The surface this minibinder covers on Megasphaera flavin reductase runs from a largely hydrophobic helical stretch, across loops rich in aromatic and small polar residues, to a second helical patch. The binder has 86 residues, and each round mutates the best design so far, the parent. None of these binders has been made or tested, so all structures and binding effects are predictions.

Target sequence: MKSLIIYYSQTGRTKALAEKIESRFHCDVIALTPQKKYGNYLLAVLQAGWEKITRRIPGVTASIPNTSQYDAIFIGYPVWYYDVPAFMTQFLKKCDFENKTVIPFATSGSTDIIATLQTLETACAGAVVRHPFICRRRDGDTSKAWLDAIEKDLSEFI

Starting binder: QERRRYRDEYSEEEIERVLRRKRRHMRLIPKINELLGEHLESFNPSDDDGISEEDIEAMVRMLRRKFPDISAEELREILESMIDEA

Here is the predicted structure of the unmutated complex.
């Protein structure tokens, strides 16, 4: 089974989850870098909100991947304003997710990943979105059970 | 070989509840964002992976003056939806 991780992380928490996924499944990894530098954390939050209101969304520097070789694609993000970061949504719309399994994982303060899933499904046209995972600020580490469920599910493709 | 969609993992009631709360809060966020931006230099946020509880409490106190009909708990929830970062 071959898998890809596409993620963005501002402060490292989403990256820490991506590292656990990579360790379990030995995935190829794309870390997105928006072309606009966000300042400190509070400024980044306010700027992201303003970008969403004004629809002036920065691009990213990552190349669009060739997805043909992957069975599953993990998509990782912080939840910003109840949703996927807008620059990430724009990047995902450029990728080919037709007939792929997309597995979202997110970090948030208190927001449930459910709030973001319609946006993700639309951006990843043709994918089947499965096994969403959220790590909220006050959650303990529940990723092991999630990874075990994914491993069982993906082994059924053989 | 059948693949389950994420909607099979949640009840319709759960999805509807989350989306309804999202819509309510998203209507308030433009003004809240504007107010936070106007008072940005009044806060002293941590650089450490996010905003401290003390910073959140200060923001809630400021917002309560503009939104006296919204509880401190609900304002905190909105702020945490804006300030969630990895």
């Amino acid at each position: 089974m071959k898998s890809l991780i596409i993620y963005y992380s501002q402060t490292g928490r989403t990256k820490a989850l991506a590292e656990k996924i990579e360790s379990r499944f030995h995935c190829d990894v794309i870390a997105l870098t928006p072309q606009k530098k966000y300042g400190n954390y509070l400024l980044a939050v306010l700027q992201a909100g303003w970008e969403k209101i004004t629809r002036r969304i920065p691009g990213v520097t990552a190349s669009i991947p060739n997805t043909s070789q992957y069975d599953a694609i993990f998509i990782g993000y912080p939840v910003w304003y109840y949703d996927v970061p807008a620059f990430m949504t724009q990047f995902l719309k450029k990728c080919d997710f037709e007939n792929k399994t997309v597995i979202p994982f997110a970090t948030s303060g208190s927001t449930d990943i459910i709030a973001t899933l319609q946006t993700l499904e639309t951006a990843c046209a043709g994918a089947v979105v499965r096994h969403p995972f959220i790590c909220r600020r006050r959650d303990g580490d529940t990723s092991k059970a999630w990874l075990d469920a994914i491993e069982k599910d993906l082994s059924e493709f053989i | 070989q059948e693949r389950r969609r994420y909607r099979d993992e949640y009840s319709e009631e759960e999805i509807e509840r989350v989306l309804r709360r999202k819509r309510r809060h998203m209507r308030l966020i433009p003004k809240i964002n504007e107010l936070l931006g106007e008072h940005l230099e009044s806060f002293n946020p941590s650089d450490d992976d996010g905003i401290s509880e003390e910073d959140i409490e200060a923001m809630v106190r400021m917002l309560r003056r503009k939104f006296p009909d919204i509880s401190a708990e609900e304002l905190r929830e909105i702020l945490e939806s804006m300030i969630d970062e990895a």

Round 1 makes I83→F, and predicted affinity rises. In the binder's C-terminal tail, isoleucine contacts only target Y41. Phenylalanine lies against target Y41, L42 and V45, and its backbone hydrogen bond goes to target G109 instead of Y41. The larger ring probably covers this hydrophobic patch more fully. The mutation is kept.

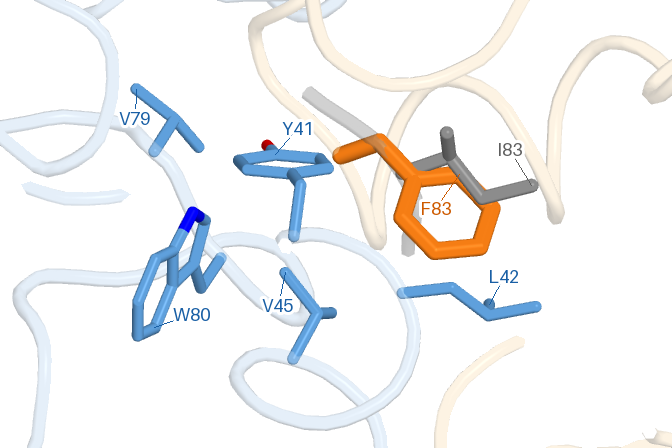
I83→F beside target Y41, L42 and V45, with the old side chain gray, the new one orange and target residues blue. Only one of the repeated predictions is pictured each time, with dashes for its possible hydrogen bonds; the text goes by what most predictions agree on, which may be fewer bonds.

Round 2, D48→N/I51→V, is superior by the score and becomes the parent. Both positions lie in a binder loop. N48 now grazes the target around N40, while the smaller V51 keeps target Y41 and lets go of L42. These contacts don't explain the gain.

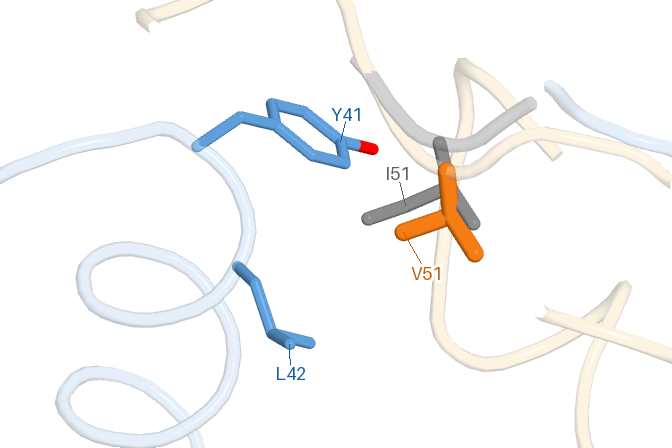
I51→V with target Y41 and L42.

With R3→M/E80→T in round 3, predicted affinity falls. M3 in binder helix 1 picks up target F157. In helix 4, T80 still hydrogen-bonds to target S110 but lacks glutamate's salt bridge to target R138. Losing that charge pair may outweigh the new packing, though the two mutations aren't separated.

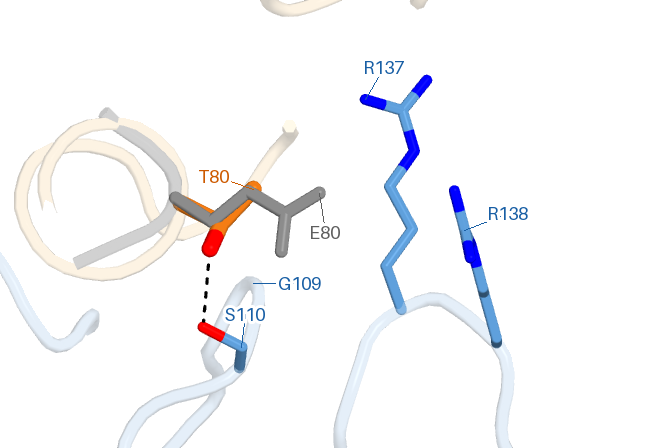
E80→T near target G109, S110, R137 and R138.

Round 4 tries G50→V/F83→Y, and predicted affinity falls sharply. Binder loop position 50 has little target contact either way. Binder Y83 hydrogen-bonds to target Q10 and sits against Y41 and W80, leaving L42 and V45. The hydroxyl may draw the ring off its hydrophobic patch, or valine may strain a loop that suits glycine.

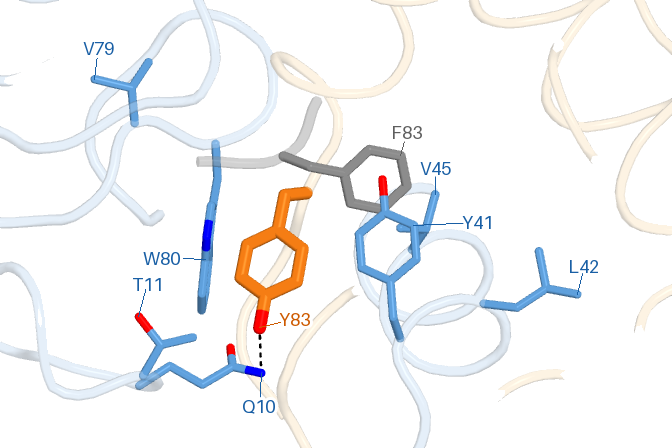
F83→Y among target Q10, Y41, L42, V45 and W80.

Round 5 combines R3→N/N33→G/G37→Y/D84→E and is inferior by the score. Glycine at 33, in binder helix 2, gives up hydrogen bonds to target Y81 and the L46 backbone. In the tail, the longer E84 gains a salt bridge to target R13 but loses target W80. Binder positions 3 and 37 hardly engage. Either loss could matter, as could glycine's tendency to loosen a helix.

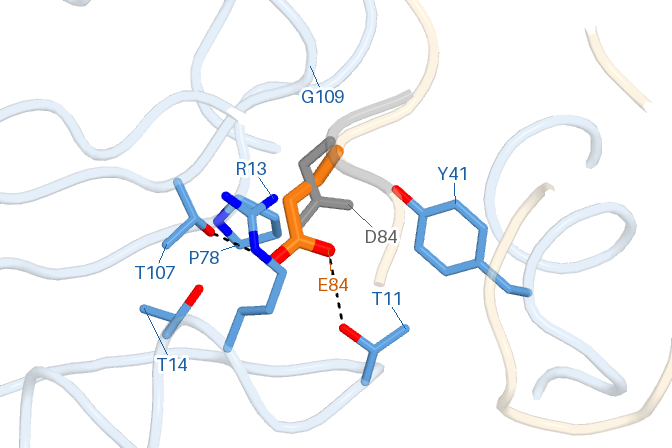
D84→E with target T11, R13, Y41, P78 and T107.

In round 6, H25→Y lowers predicted affinity. This helix 2 histidine both rests against target Y82 and hydrogen-bonds to it. Tyrosine keeps only the packing, which suggests that the well-placed polar atom of the smaller ring is worth more here than extra aromatic surface.

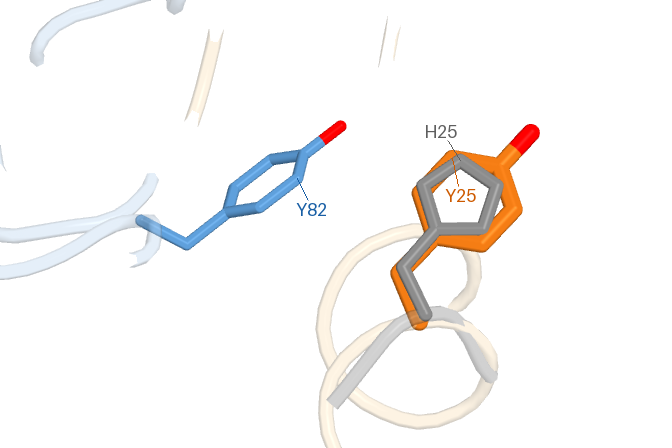
H25→Y next to target Y82.

Round 7 brings E2→F/L28→P/G37→L/A86→V, and predicted affinity rises. Where glutamate had no lasting contact, F2 in helix 1 settles against target I114, L117, Q118 and E121. L37 in helix 2 reaches target L46 and W50. Binder P28 makes no steady contact, and V86 retains a backbone hydrogen bond to target R137. Added hydrophobic burial at two sites is the likely benefit, but neither can be credited alone. All four carry forward.

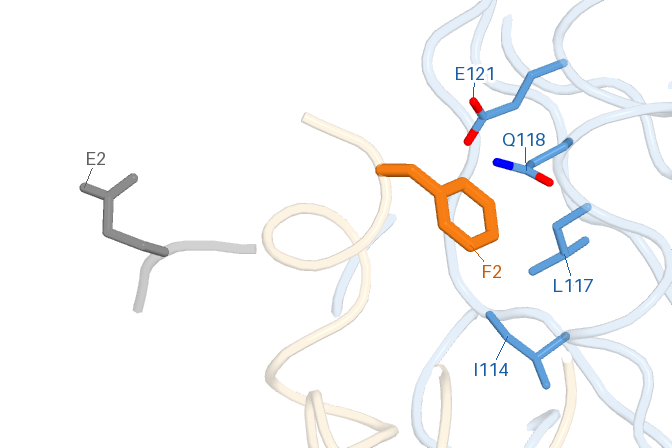
E2→F against target I114, L117, Q118 and E121, with the old binder laid onto the new pose.

Round 8, E34→D/L36→E/P45→E/D47→H, is far inferior by the score. The variant can't be placed reliably on the target, so its contacts are unknown. In the parent, helix 2 residues E34 and L36 cover target W50 and L46 respectively, loop residue P45 meets target L42, and binder D47 has no steady partner. Putting carboxylates against those leucines is a plausible cause.

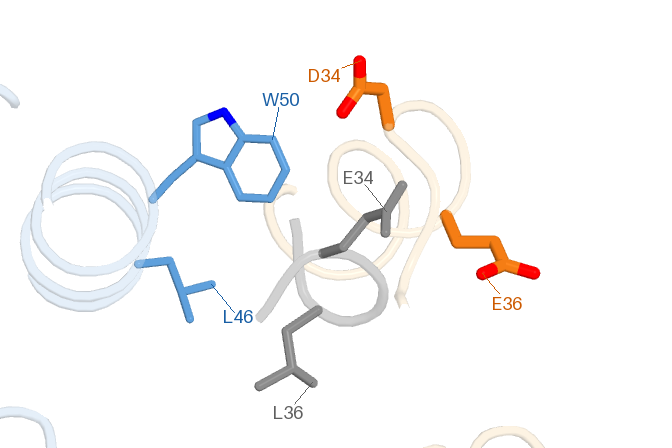
E34→D/L36→E near target L46 and W50, with the variant laid onto the parent's pose.

For Y6→S/D47→S/S81→L/D84→Y in round 9, predicted affinity drops steeply. The binder shifts on the target. In helix 1, Y6 spans target I114, L117, E121, V129 and P132, whereas serine reaches only V129. Binder L81 loses backbone bonds to target Y81 and Y82, and Y84 gives up aspartate's hydrogen bonds to target Y41, W80 and T107. Position 47 stays out of contact. Several anchors seem to fail together.

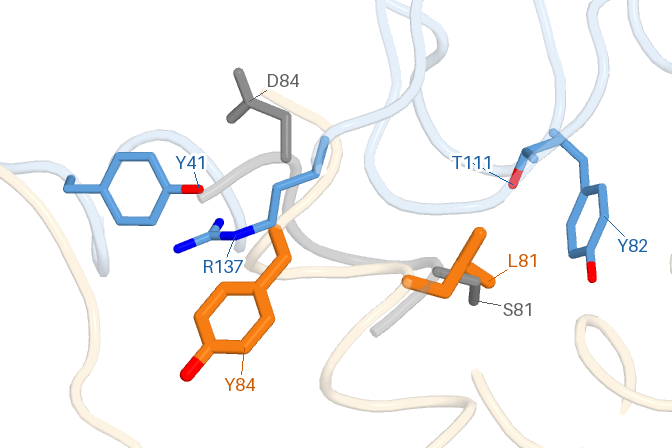
S81→L/D84→Y with target Y41, Y82, T111 and R137, the old binder laid onto the new pose.

Round 10 introduces E9→Y/R27→I/N33→V/N44→A, which is superior by the score. In the loop after helix 1, Y9 keeps target P132 and adds packing and a hydrogen bond to the backbone at target H131. Binder V33 trades asparagine's hydrogen bonds for a nonpolar seat among target W50, I53 and Y81. Positions 27 and 44 have no steady target contact, so Y9 and V33 are the likelier contributors. This is the new parent.

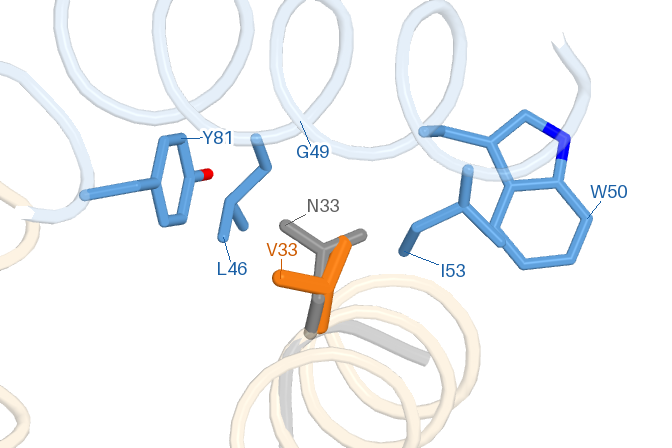
N33→V among target L46, G49, W50, I53 and Y81.

Round 11, L40→A, leaves predicted affinity about level, and the parent stays. The helix 2 leucine touches target L42, while alanine only brushes target L43. That contact appears dispensable, perhaps because binder M59 and F83 also cover L42.

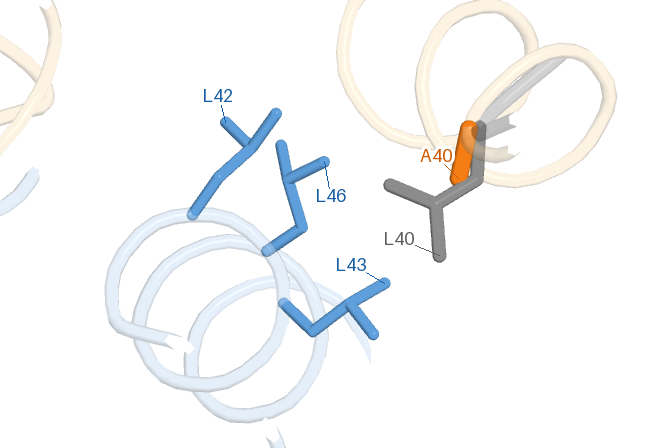
L40→A near target L42, L43 and L46.

E80→M in round 12 is about even by the score and isn't adopted. In this parent, the helix 4 glutamate only skims target G109 and S110, without its earlier salt bridge. Methionine does little more, so there seems little to lose or gain.

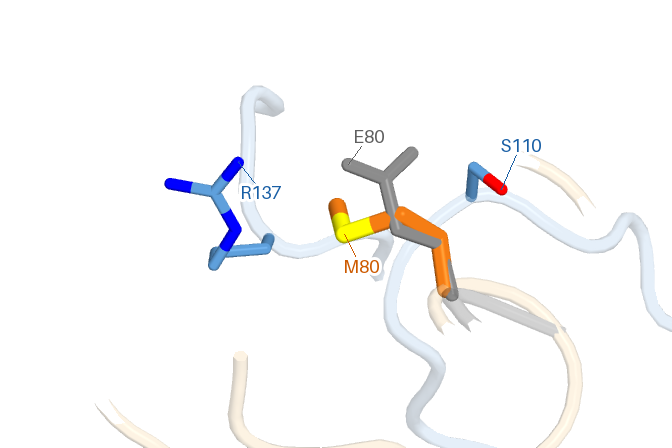
E80→M beside target S110 and R137.

Round 13 pairs F2→H/E85→R, and predicted affinity falls. Neither new residue holds on to the target. Histidine abandons the patch around target I114 and L117. In the tail, E85 had a hydrogen bond to target T11 and a salt bridge to target R13, whose positive charge would be expected to repel arginine. Either loss could account for the result.

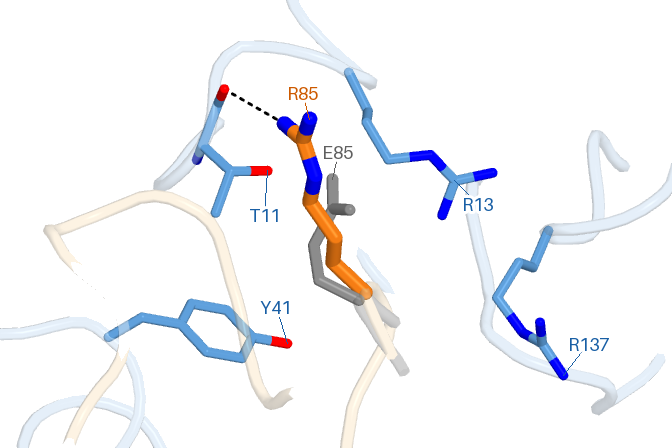
E85→R with target T11, R13, Y41 and R137.

With K22→R/L36→A/S81→E/E85→D, round 14 is far inferior by the score. No trustworthy bound arrangement emerges, leaving only the parent's contacts as clues. There, binder K22 pairs with target D83, L36 covers target L46, S81 bonds to the backbone of target Y81 and Y82, and E85 pairs with target R13. Two mutations conserve charge, but all four disturb working positions, and the blame can't be divided.

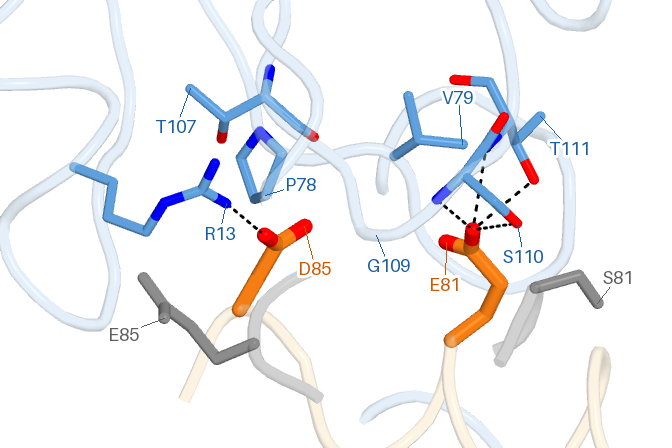
S81→E/E85→D with target R13, P78, V79, T107 and G109.

Round 15 makes R21→K, with essentially no change in predicted affinity. The helix 2 arginine leans on target Y82 and lysine scarcely reaches it, suggesting a peripheral contact. The parent keeps arginine.

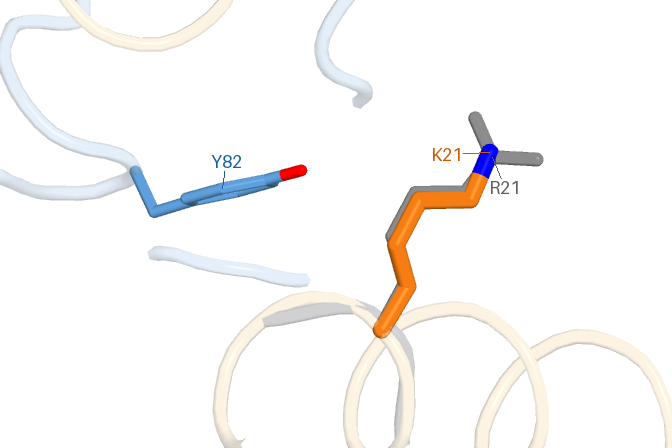
R21→K beside target Y82.

In round 16, K22→R/S46→P/G50→P/E80→K lowers predicted affinity. Binder R22 preserves the salt bridge to target D83 but loses lysine's hydrogen bond to the target Y82 backbone. P46 gains a backbone bond to target N40, while binder P50 and K80 make no lasting contact. Elsewhere, binder S81 and M82 lose their backbone pairing with the target's Y81 and Y82 loop, an indirect change that may be the main cost.

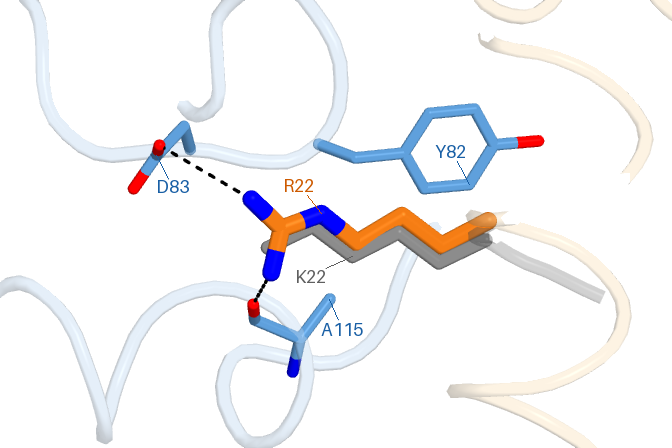
K22→R with target Y82, D83 and A115.

Round 17 tests P30→M/E85→F, and predicted affinity falls a long way. In helix 2, methionine meets target I53 just as proline does. Binder F85 leaves target T11, R13 and Y41 for R137, and distant binder residues F2 and Y6 lose target I114. Phenylalanine can't replace the salt bridge, and the changes at both ends hint at a wider unsettling of the interface, to which M30 may also contribute.

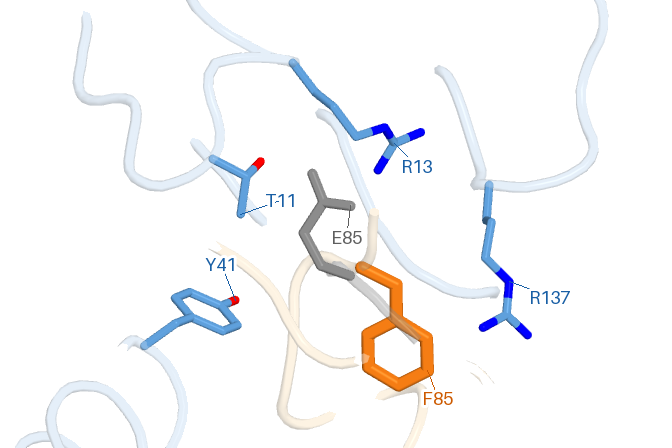
E85→F near target T11, R13, Y41 and R137.

The best design is the one from round 10, which also carries the mutations of rounds 1, 2 and 7. It is far superior to the start by the score, and its interface is predicted with confidence.

Final binder: QFRRRYRDYYSEEEIERVLRRKRRHMIPIPKIVELLLEHLESFAPSDNDGVSEEDIEAMVRMLRRKFPDISAEELREILESMFDEV

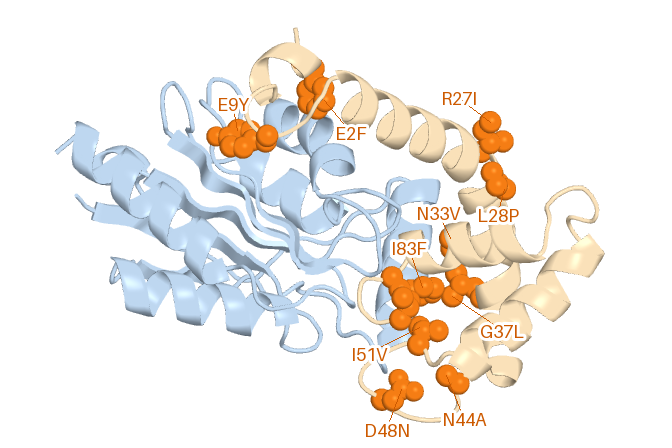
The final complex, with the target pale blue, the binder pale orange and side chains that differ from the start as orange spheres.

On this target, the predictions favor hydrophobic side chains over both helical patches. The clearest case is phenylalanine at binder position 83, against target Y41, L42 and V45. With support only from combined mutations, they also favor binder V33, L36 and L37 along target L46, W50 and I53, aromatics at 2 and 6 over target I114 and L117, and tyrosine at 9 by target H131.

At the target's loops, the predictions favor precise polar partners: binder H25 for target Y82, K22 for target D83, backbone pairing from S81 and M82, and an acidic tail with D84 by target W80 and T107 and E85 by target R13. Binder positions 21, 40 and 80 each tolerate the single substitution tried. Tyrosine at 25 is best avoided. So, judging from the combined rounds, are a hydroxyl on the ring at 83, charges facing target L42 and L46, small residues at 6, 33 or 36, larger ones at 81, and aromatic or positive replacements for the tail's acids.